# Designing a minibinder for ribosomal protein bL21

The surface this binder covers on bL21, a protein of the large bacterial ribosomal subunit, is made of strands and neighbouring loops that mix aromatic, aliphatic and charged side chains. The 92-residue binder meets it with its first and third helices.

Target sequence: MYAVIQDRGKQYVVKPGDRLRVDLLPAEAGSEVVFDRVLLTGGDAGIAVGRPVVDGVSVRAKVVAERKEAKIIVFKKKRRKRMRRKQGHRQRMTEVEVVSIG

Starting binder: SDEDREMMKNQLRGAKEMFEDIKKELPNISPKFIERAEKLLKKMEKGVNAEVLSDEEMEKVYYNAMRFFSYIIALFWEDEGGGPPDMDFEDQ

Predicted starting complex, target first:
């Protein structure tokens, strides 16, 4: 079973046991977070699609660590008109491990 | 790093799995839609397989994943089913 979640403008496909990085969460390592905007679930039981979310389904994950790795480059719009400002600060991210879907 | 690449491989694998499920569930999907979805998957795969996995390459993988999921989910939205709300895949 897998789910597509939407978190603060980004979408991820997840399964239990997966690691992923999301925008920084105010949560400490070892704590649990819940993603309740599930856009789609799929797998052997077939596909369920949200309108816009699948009701009654959430994804639970455990916070692994805070990371400073992904820099958000805005492909959707060009805010870097001067072409080099804004650069120099890496986006803080939270790495989580998916525990369950349901 | 190896962990970064694994996370992106998981996104690619999940996207491919979802696409195969969608093709089974909706056998009447137009060839043009399939072609565009496959193009997005190839962009993700190219980033996942990059020799050097910079922050920019990782961001491109997640961006193309976002485009892919939005594109697929639009098949199920009620508003005319009218293609992705944003834009082309190339570059705008």
């Amino acid at each position: 079973m897998y789910a597509v979640i939407q978190d603060r403008g980004k979408q991820y496909v997840v399964k239990p046991g997966d690691r992923l990085r999301v925008d920084l969460l105010p949560a400490e390592a070892g704590s649990e977070v819940v993603f309740d905007r599930v856009l789609l679930t799929g797998g052997d039981a077939g596909i369920a699609v949200g309108r816009p979310v699948v009701d009654g389904v959430s994804v639970r994950a455990k916070v692994v660590a805070e990371r400073k790795e992904a820099k958000i480059i805005v492909f959707k719009k060009k805010r870097r008109k001067r072409m080099r400002r804004k650069q120099g600060h890496r986006q803080r991210m939270t790495e989580v491990e998916v525990v369950s879907i349901g | 790093s190896d962990e970064d690449r694994e996370m992106m491989k998981n996104q690619l694998r999940g996207a491919k799995e979802m696409f195969e499920d969608i093709k089974k569930e909706l056998p009447n999907i137009s060839p043009k839609f399939i072609e565009r979805a496959e193009k997005l998957l190839k962009k993700m795969e190219k980033g996942v397989n990059a020799e050097v996995l910079s922050d920019e390459e990782m961001e491109k993988v997640y961006y193309n994943a976002m485009r892919f999921f939005s594109y697929i989910i639009a098949l199920f939205w009620e508003d005319e089913g009218g293609g992705p709300p944003d834009m082309d895949f190339e570059d705008q």

All structures and binding changes here are computed, and none is measured. Each variant is built on the best design so far, called the reference, and compared with it. Mutations are always in the binder.

## Variant 1

In helix 1, Glu17 rests on target Tyr2 and forms a salt bridge with target Lys15. In helix 3, Phe76 contacts target Val49. What is the verdict on glutamate 17 to asparagine with phenylalanine 76 to histidine?

Unfavourable, with weaker predicted binding. Asn17 only grazes Tyr2, His76 makes no lasting contact, and the binder shifts. Losing either the charge pair or the nonpolar contact could be responsible.

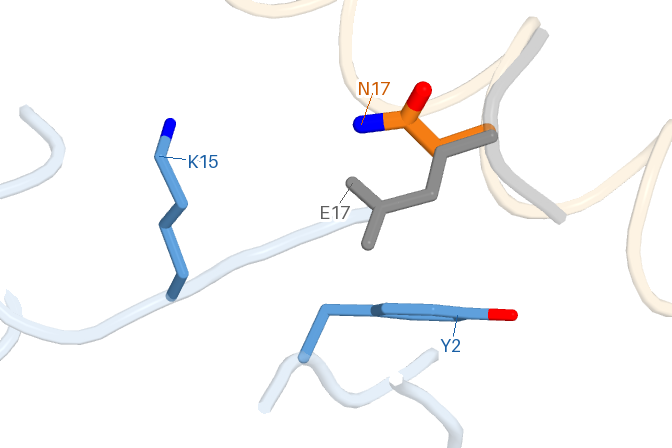
Glutamate 17 to asparagine beside target Tyr2 and Lys15, with the old side chain gray, the new one orange and target residues blue. Throughout, dashed lines are the polar contacts of just the one model drawn; the text follows the consensus of the predictions, so the two can differ.

## Variant 2

Met18 in helix 1 lies against target Tyr2 and Leu40, while Trp77 in helix 3 has no stable contact. What is the net effect of methionine 18 to leucine with tryptophan 77 to alanine?

A net gain in predicted binding, making this the new reference. Leu18 keeps both partners and Ala77 has none. The binder shifts, and its Glu25 gains a hydrogen bond to the backbone of target Ile47. Less flexible leucine may suit this hydrophobic patch, though removing the tryptophan could also contribute.

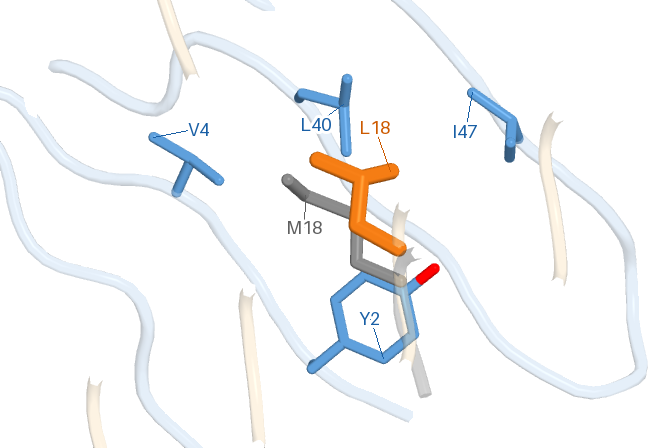
Methionine 18 to leucine among target Tyr2, Val4, Leu40 and Ile47.

## Variant 3

In helix 1, Ala15 brushes target Val13, and Leu18 contacts target Tyr2 and Leu40. Would alanine 15 to glycine with leucine 18 to phenylalanine change binding?

Yes, it is predicted to be far weaker, and no reliable bound arrangement emerges. Glycine may loosen the helix, and the ring may crowd the patch.

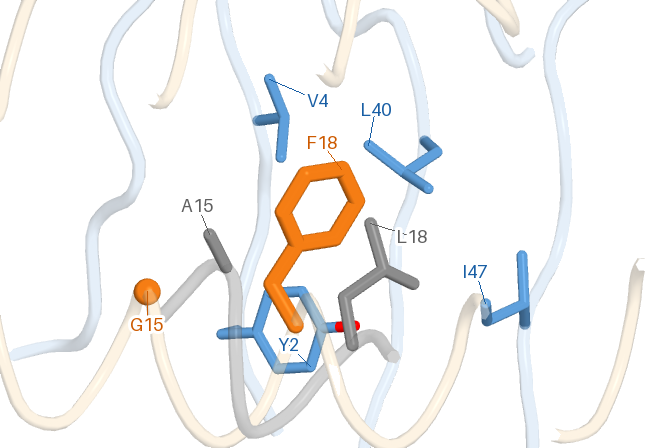
Leucine 18 to phenylalanine and alanine 15 to glycine, with target Tyr2, Val4, Leu40 and Ile47.

## Variant 4

Ile22 in helix 1 leans on target Ile47. Glu59 in helix 3 and Phe89 in a loop have no stable contact in the reference. With isoleucine 22 to threonine, glutamate 59 to serine and phenylalanine 89 to tyrosine, would binding get stronger?

Yes, it is predicted to strengthen, and all three mutations enter the reference. Thr22 only skims Ile47, Ser59 grazes target Phe75, and Tyr89 has no partner. These contacts do not explain the gain.

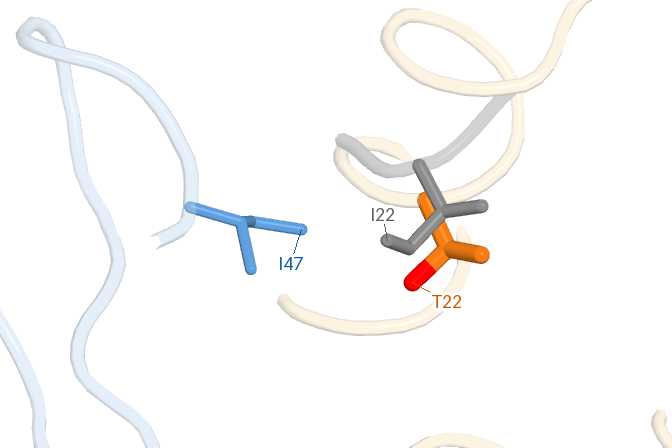
Isoleucine 22 to threonine beside target Ile47.

## Variant 5

Pro31 in helix 2 has no target partner, while Glu80 in helix 3 forms a salt bridge with target Arg51. What is the expected affinity change for proline 31 to lysine with glutamate 80 to aspartate?

None to speak of, so the reference stays. Neither new residue holds a contact. The shorter aspartate gives up the salt bridge, which suggests that this pair adds little.

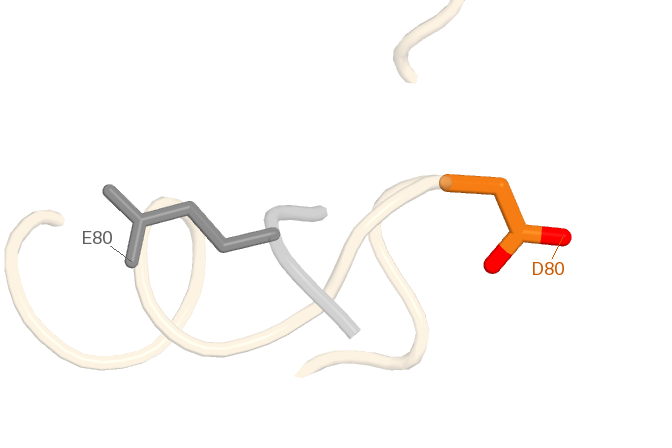
Glutamate 80 to aspartate, with the old binder laid onto the new pose and no target residue close enough to draw.

## Variant 6

In helix 1, Arg13 pairs with target Asp18 but lies near the like-charged target Lys15, and Thr22 skims target Ile47. Asp79 in helix 3 has no partner. Would arginine 13 to glutamate, threonine 22 to valine and aspartate 79 to leucine be preferred over the reference?

No, neither design is predicted to bind better. Val22 settles against Ile47, while Glu13 and Leu79 hold no contacts. Arginine's attraction and repulsion may have roughly cancelled, and added packing at 22 brings no evident benefit.

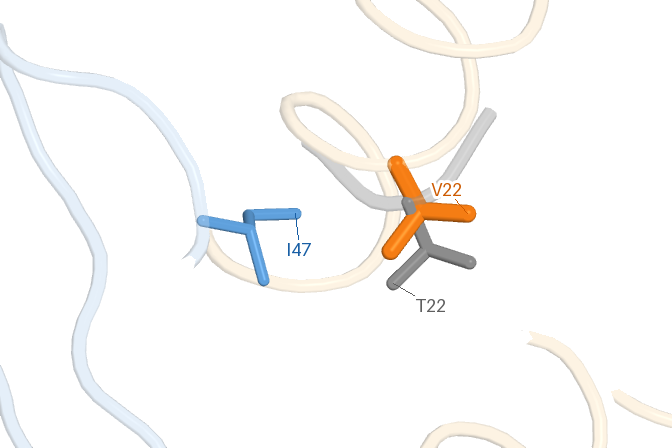
Threonine 22 to valine beside target Ile47.

## Variant 7

Along helix 1, Asn10 contacts target Asp18 and Leu18 contacts target Tyr2 and Leu40. Binder Asp21 hydrogen-bonds to Tyr2 and touches target Ile47. What is the verdict on asparagine 10 to lysine, leucine 18 to lysine and aspartate 21 to glutamate?

Very unfavourable: predicted binding is far weaker, with no dependable placement of the binder. Burying lysine's charge in the hydrophobic patch is a likely cost, and the longer glutamate may miss the hydrogen bond.

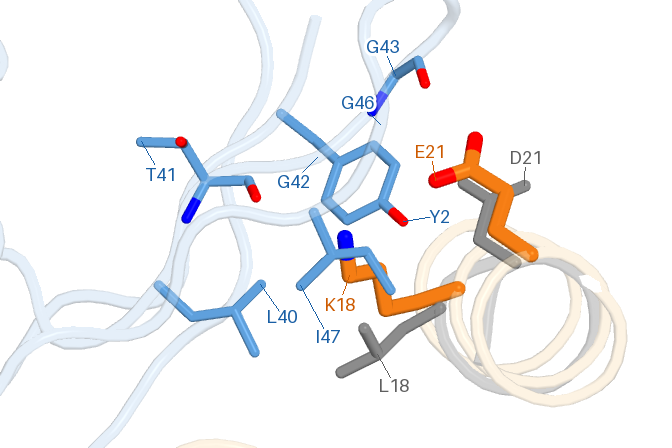
Leucine 18 to lysine and aspartate 21 to glutamate, laid onto the earlier pose near target Tyr2, Leu40 and Ile47.

## Variant 8

Leu18 sits against target Tyr2 and Leu40, and Glu56 in helix 3 against target Phe75. What is the net effect of leucine 18 to phenylalanine with glutamate 56 to leucine?

A large net loss in predicted binding. Phe18 keeps both partners and also reaches target Ile47, while Leu56 loses Phe75. Both variants with Phe18 fare badly, suggesting that the ring fits poorly despite its extra contact, though neither tests it alone.

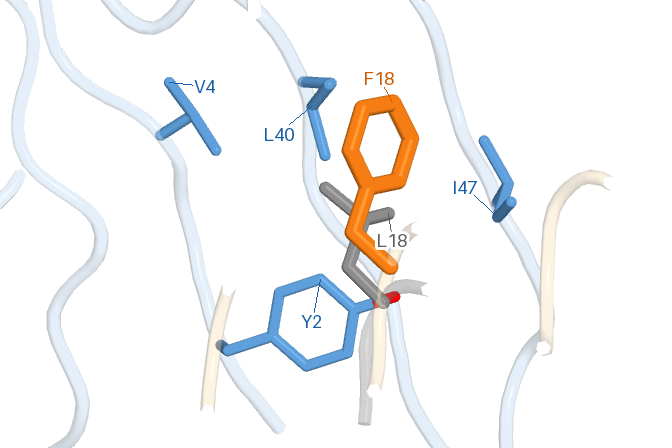
Leucine 18 to phenylalanine among target Tyr2, Val4, Leu40 and Ile47.

## Variant 9

Binder Asp21 hydrogen-bonds to target Tyr2, and Glu25 to the backbone of target Ile47; both also touch Ile47. Asp55 in helix 3 brushes target Lys71 and Ile73. Would aspartate 21 to tryptophan, glutamate 25 to valine and aspartate 55 to isoleucine change binding?

Yes, it is predicted to be much weaker, and the binder's position becomes uncertain. Neither tryptophan nor valine can accept a hydrogen bond as a carboxylate does, so helix 1 probably loses two anchors.

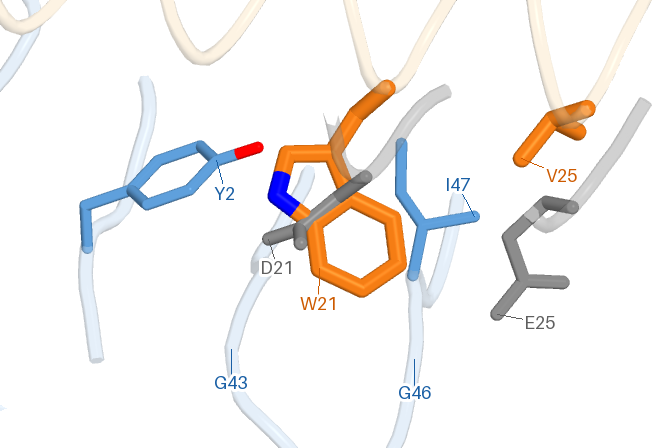
Aspartate 21 to tryptophan and glutamate 25 to valine near target Tyr2, Gly43, Gly46 and Ile47.

## Variant 10

Gly82 and Asp88 lie in the binder's closing loop, without stable target contacts. With glycine 82 to glutamate and aspartate 88 to proline, would binding get stronger?

No, predicted binding stays about the same. Neither replacement engages the target, which probably explains the indifference.

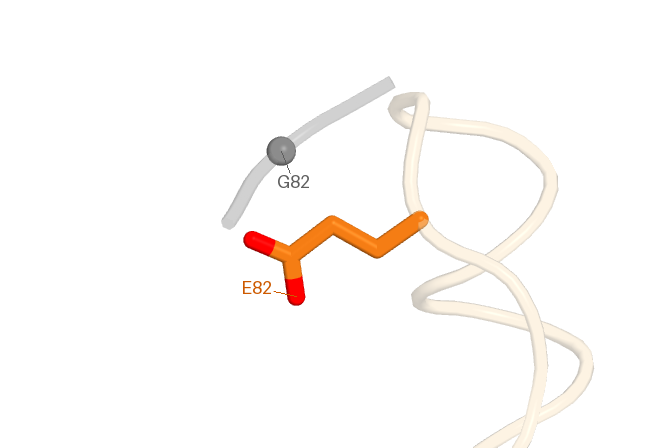
Glycine 82 to glutamate, with the old binder laid onto the new pose and no target residue within drawing range.

## Variant 11

Like Gly82, Met87 is a loop residue with no target partner. What is the expected affinity change for glycine 82 to glutamate with methionine 87 to leucine?

Essentially none. Both new side chains remain free of the target. Elsewhere, binder Glu3 loses its salt bridge with target Arg21, apparently at little cost.

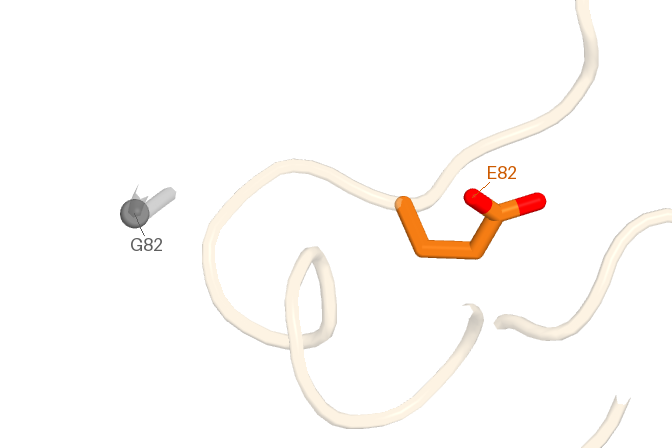
Glycine 82 to glutamate, with the old binder overlaid on the new pose and no target residue near enough to show.

## Variant 12

Early in helix 1, Asp4 forms a salt bridge with target Arg21, Asn10 touches target Asp18, and Arg13 pairs with that aspartate near target Lys15. Would aspartate 4 to threonine, asparagine 10 to valine and arginine 13 to alanine be preferred over the reference?

No, the two are predicted to bind about equally. Thr4 hydrogen-bonds to Arg21, Val10 grazes Asp18, and Ala13 has no partner. The binder shifts, bringing its Leu18 against target Ile47. The two salt bridges seem replaceable, perhaps because water competes for such charges.

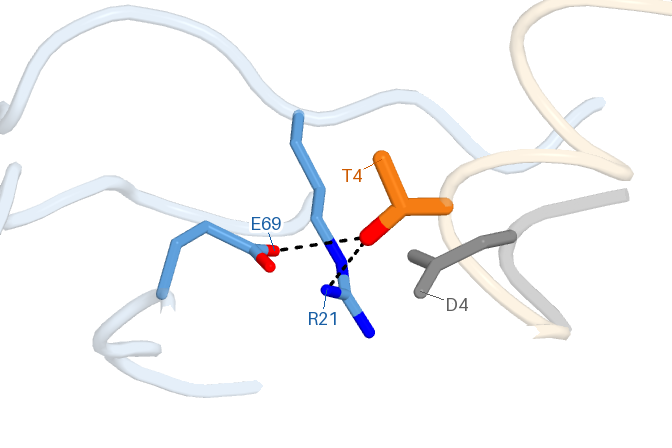
Aspartate 4 to threonine near target Arg21 and Glu69.

## Variant 13

Leu18 spans target Tyr2 and Leu40, while Arg36 in helix 2 has no target contact. What is the verdict on leucine 18 to valine with arginine 36 to lysine?

Unfavourable, with weaker predicted binding. Val18 keeps Tyr2 but loses Leu40, Lys36 has no partner, and binder Glu25 loses its hydrogen bond to target Ile47. Valine is probably too short to fill the patch.

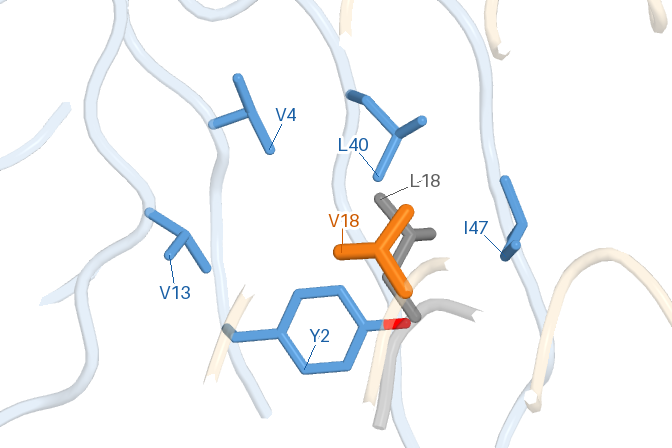
Leucine 18 to valine among target Tyr2, Val4, Val13, Leu40 and Ile47.

## Variant 14

Leu18 contacts target Tyr2 and Leu40, and Glu56 contacts target Phe75. What is the net effect of leucine 18 to glutamate with glutamate 56 to methionine?

A large predicted loss, with no trustworthy bound arrangement. Together with the lysine in variant 7, this suggests that the patch rejects either charge, although the mutation at 56 may share the blame.

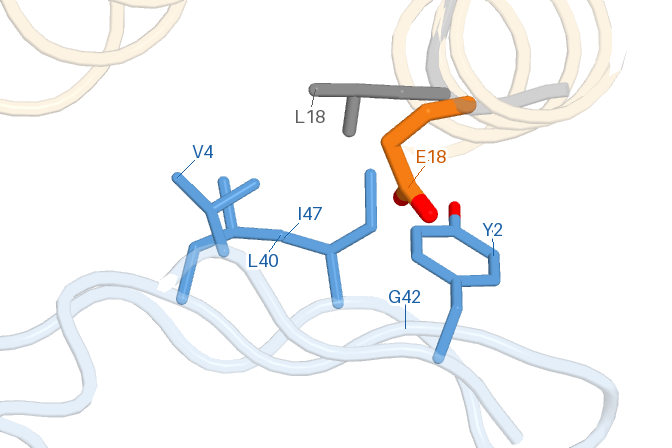
Leucine 18 to glutamate, laid onto the earlier pose near target Tyr2, Val4, Leu40 and Ile47.

## Variant 15

Leu18 rests on target Tyr2 and Leu40, and Glu80 pairs with target Arg51. Would leucine 18 to tyrosine with glutamate 80 to arginine change binding?

Yes, it is predicted to be far weaker, and the binder cannot be placed reliably. Tyrosine probably shares phenylalanine's problem of bulk, while Arg80 may be repelled by Arg51.

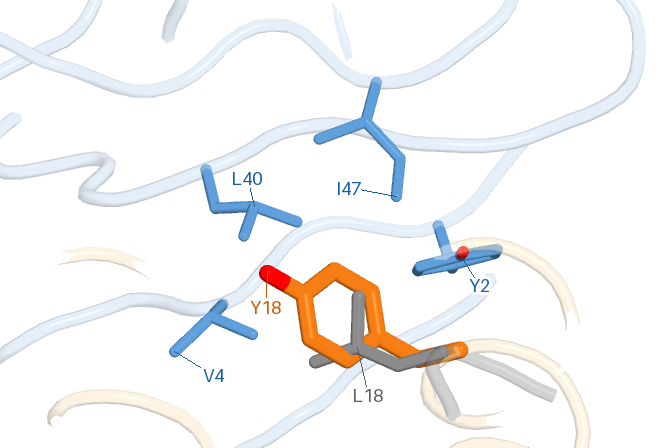
Leucine 18 to tyrosine, laid onto the earlier pose near target Tyr2, Val4, Leu40 and Ile47.

## Variant 16

In helix 1, Met7 reaches target Arg19, Leu20, Arg21 and Glu95. Gly14 brushes target Val13, and Glu17 engages target Tyr2 and Lys15. With methionine 7 to leucine, glycine 14 to phenylalanine and glutamate 17 to glutamine, would binding get stronger?

No, it is predicted to weaken greatly. Leu7 retains only Arg21, Phe14 presses on Val13 and Lys15, and Gln17 keeps Tyr2 without the salt bridge. Binder Glu25 also loses its hydrogen bond. Shorter reach at 7, crowding at 14 and lost charge at 17 could each contribute.

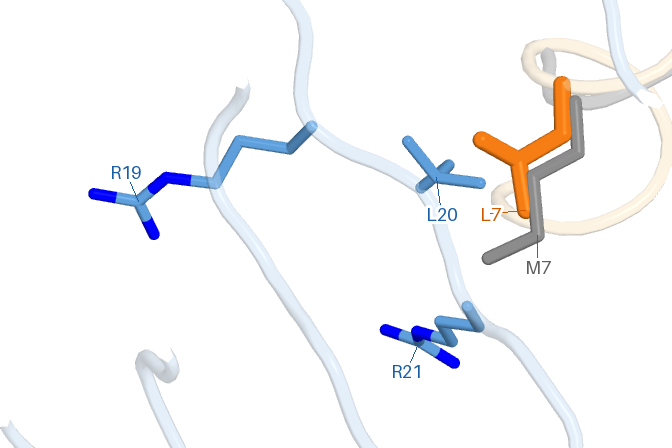
Methionine 7 to leucine beside target Arg19, Leu20 and Arg21, with the old binder laid onto the new pose.

## Variant 17

In helix 3, Phe69 lies against target Val4, Gln11, Tyr12 and Val13. Ser70 grazes that glutamine, and Tyr71 has no partner. What is the expected affinity change for phenylalanine 69 to arginine, serine 70 to asparagine and tyrosine 71 to leucine?

A large decrease. Arg69 keeps three partners but loses Val13. It hydrogen-bonds to the backbone of target Gln11, and Asn70 also bonds to that residue, while Leu71 makes no contact. The new bonds probably cannot repay putting a charge where a nonpolar ring sat.

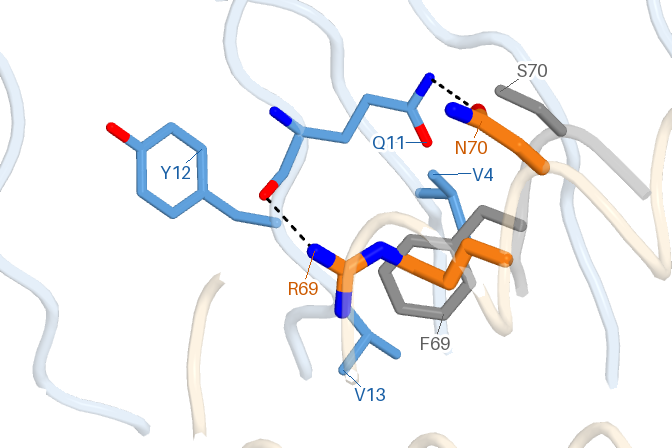
Phenylalanine 69 to arginine and serine 70 to asparagine near target Val4, Gln11, Tyr12 and Val13.

## The resulting design

Variant 4 is the best overall, with a confidently modelled interface and far better predicted binding than the start. It carries methionine 18 to leucine, isoleucine 22 to threonine, glutamate 59 to serine, tryptophan 77 to alanine and phenylalanine 89 to tyrosine.

Final binder: SDEDREMMKNQLRGAKELFEDTKKELPNISPKFIERAEKLLKKMEKGVNAEVLSDEEMSKVYYNAMRFFSYIIALFAEDEGGGPPDMDYEDQ

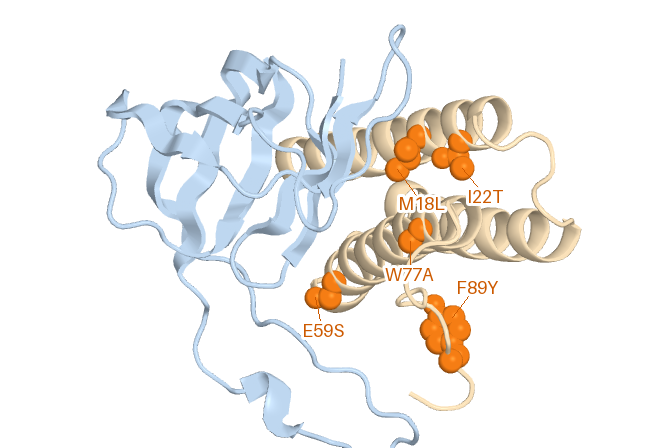
The final complex, with the target pale blue, the binder pale orange and side chains that differ from the start as orange spheres.

## What this target wants

Every variant combines mutations, so preferences at single positions are inferences. The predictions most consistently favor a medium-sized, flexible or branched nonpolar side chain at binder position 18, long enough to span target Tyr2 and Leu40. Leucine appears best, while variants with valine, rings or charges there all lose ground.

They also favor keeping the binder's Phe69 against target Val4, Tyr12 and Val13, its long Met7 across target Arg19 to Arg21, and its Phe76 on target Val49. Binder carboxylates suit position 17, opposite target Lys15, and positions 21 and 25, which accept hydrogen bonds from target Tyr2 and the Ile47 backbone.

The salt bridges from binder positions 3, 4, 13 and 80 look dispensable, and the closing loop tolerates change. The predictions argue against burying charge at 18 or 69 and against adding bulk at 14, 18 or 21, even where it creates new contacts.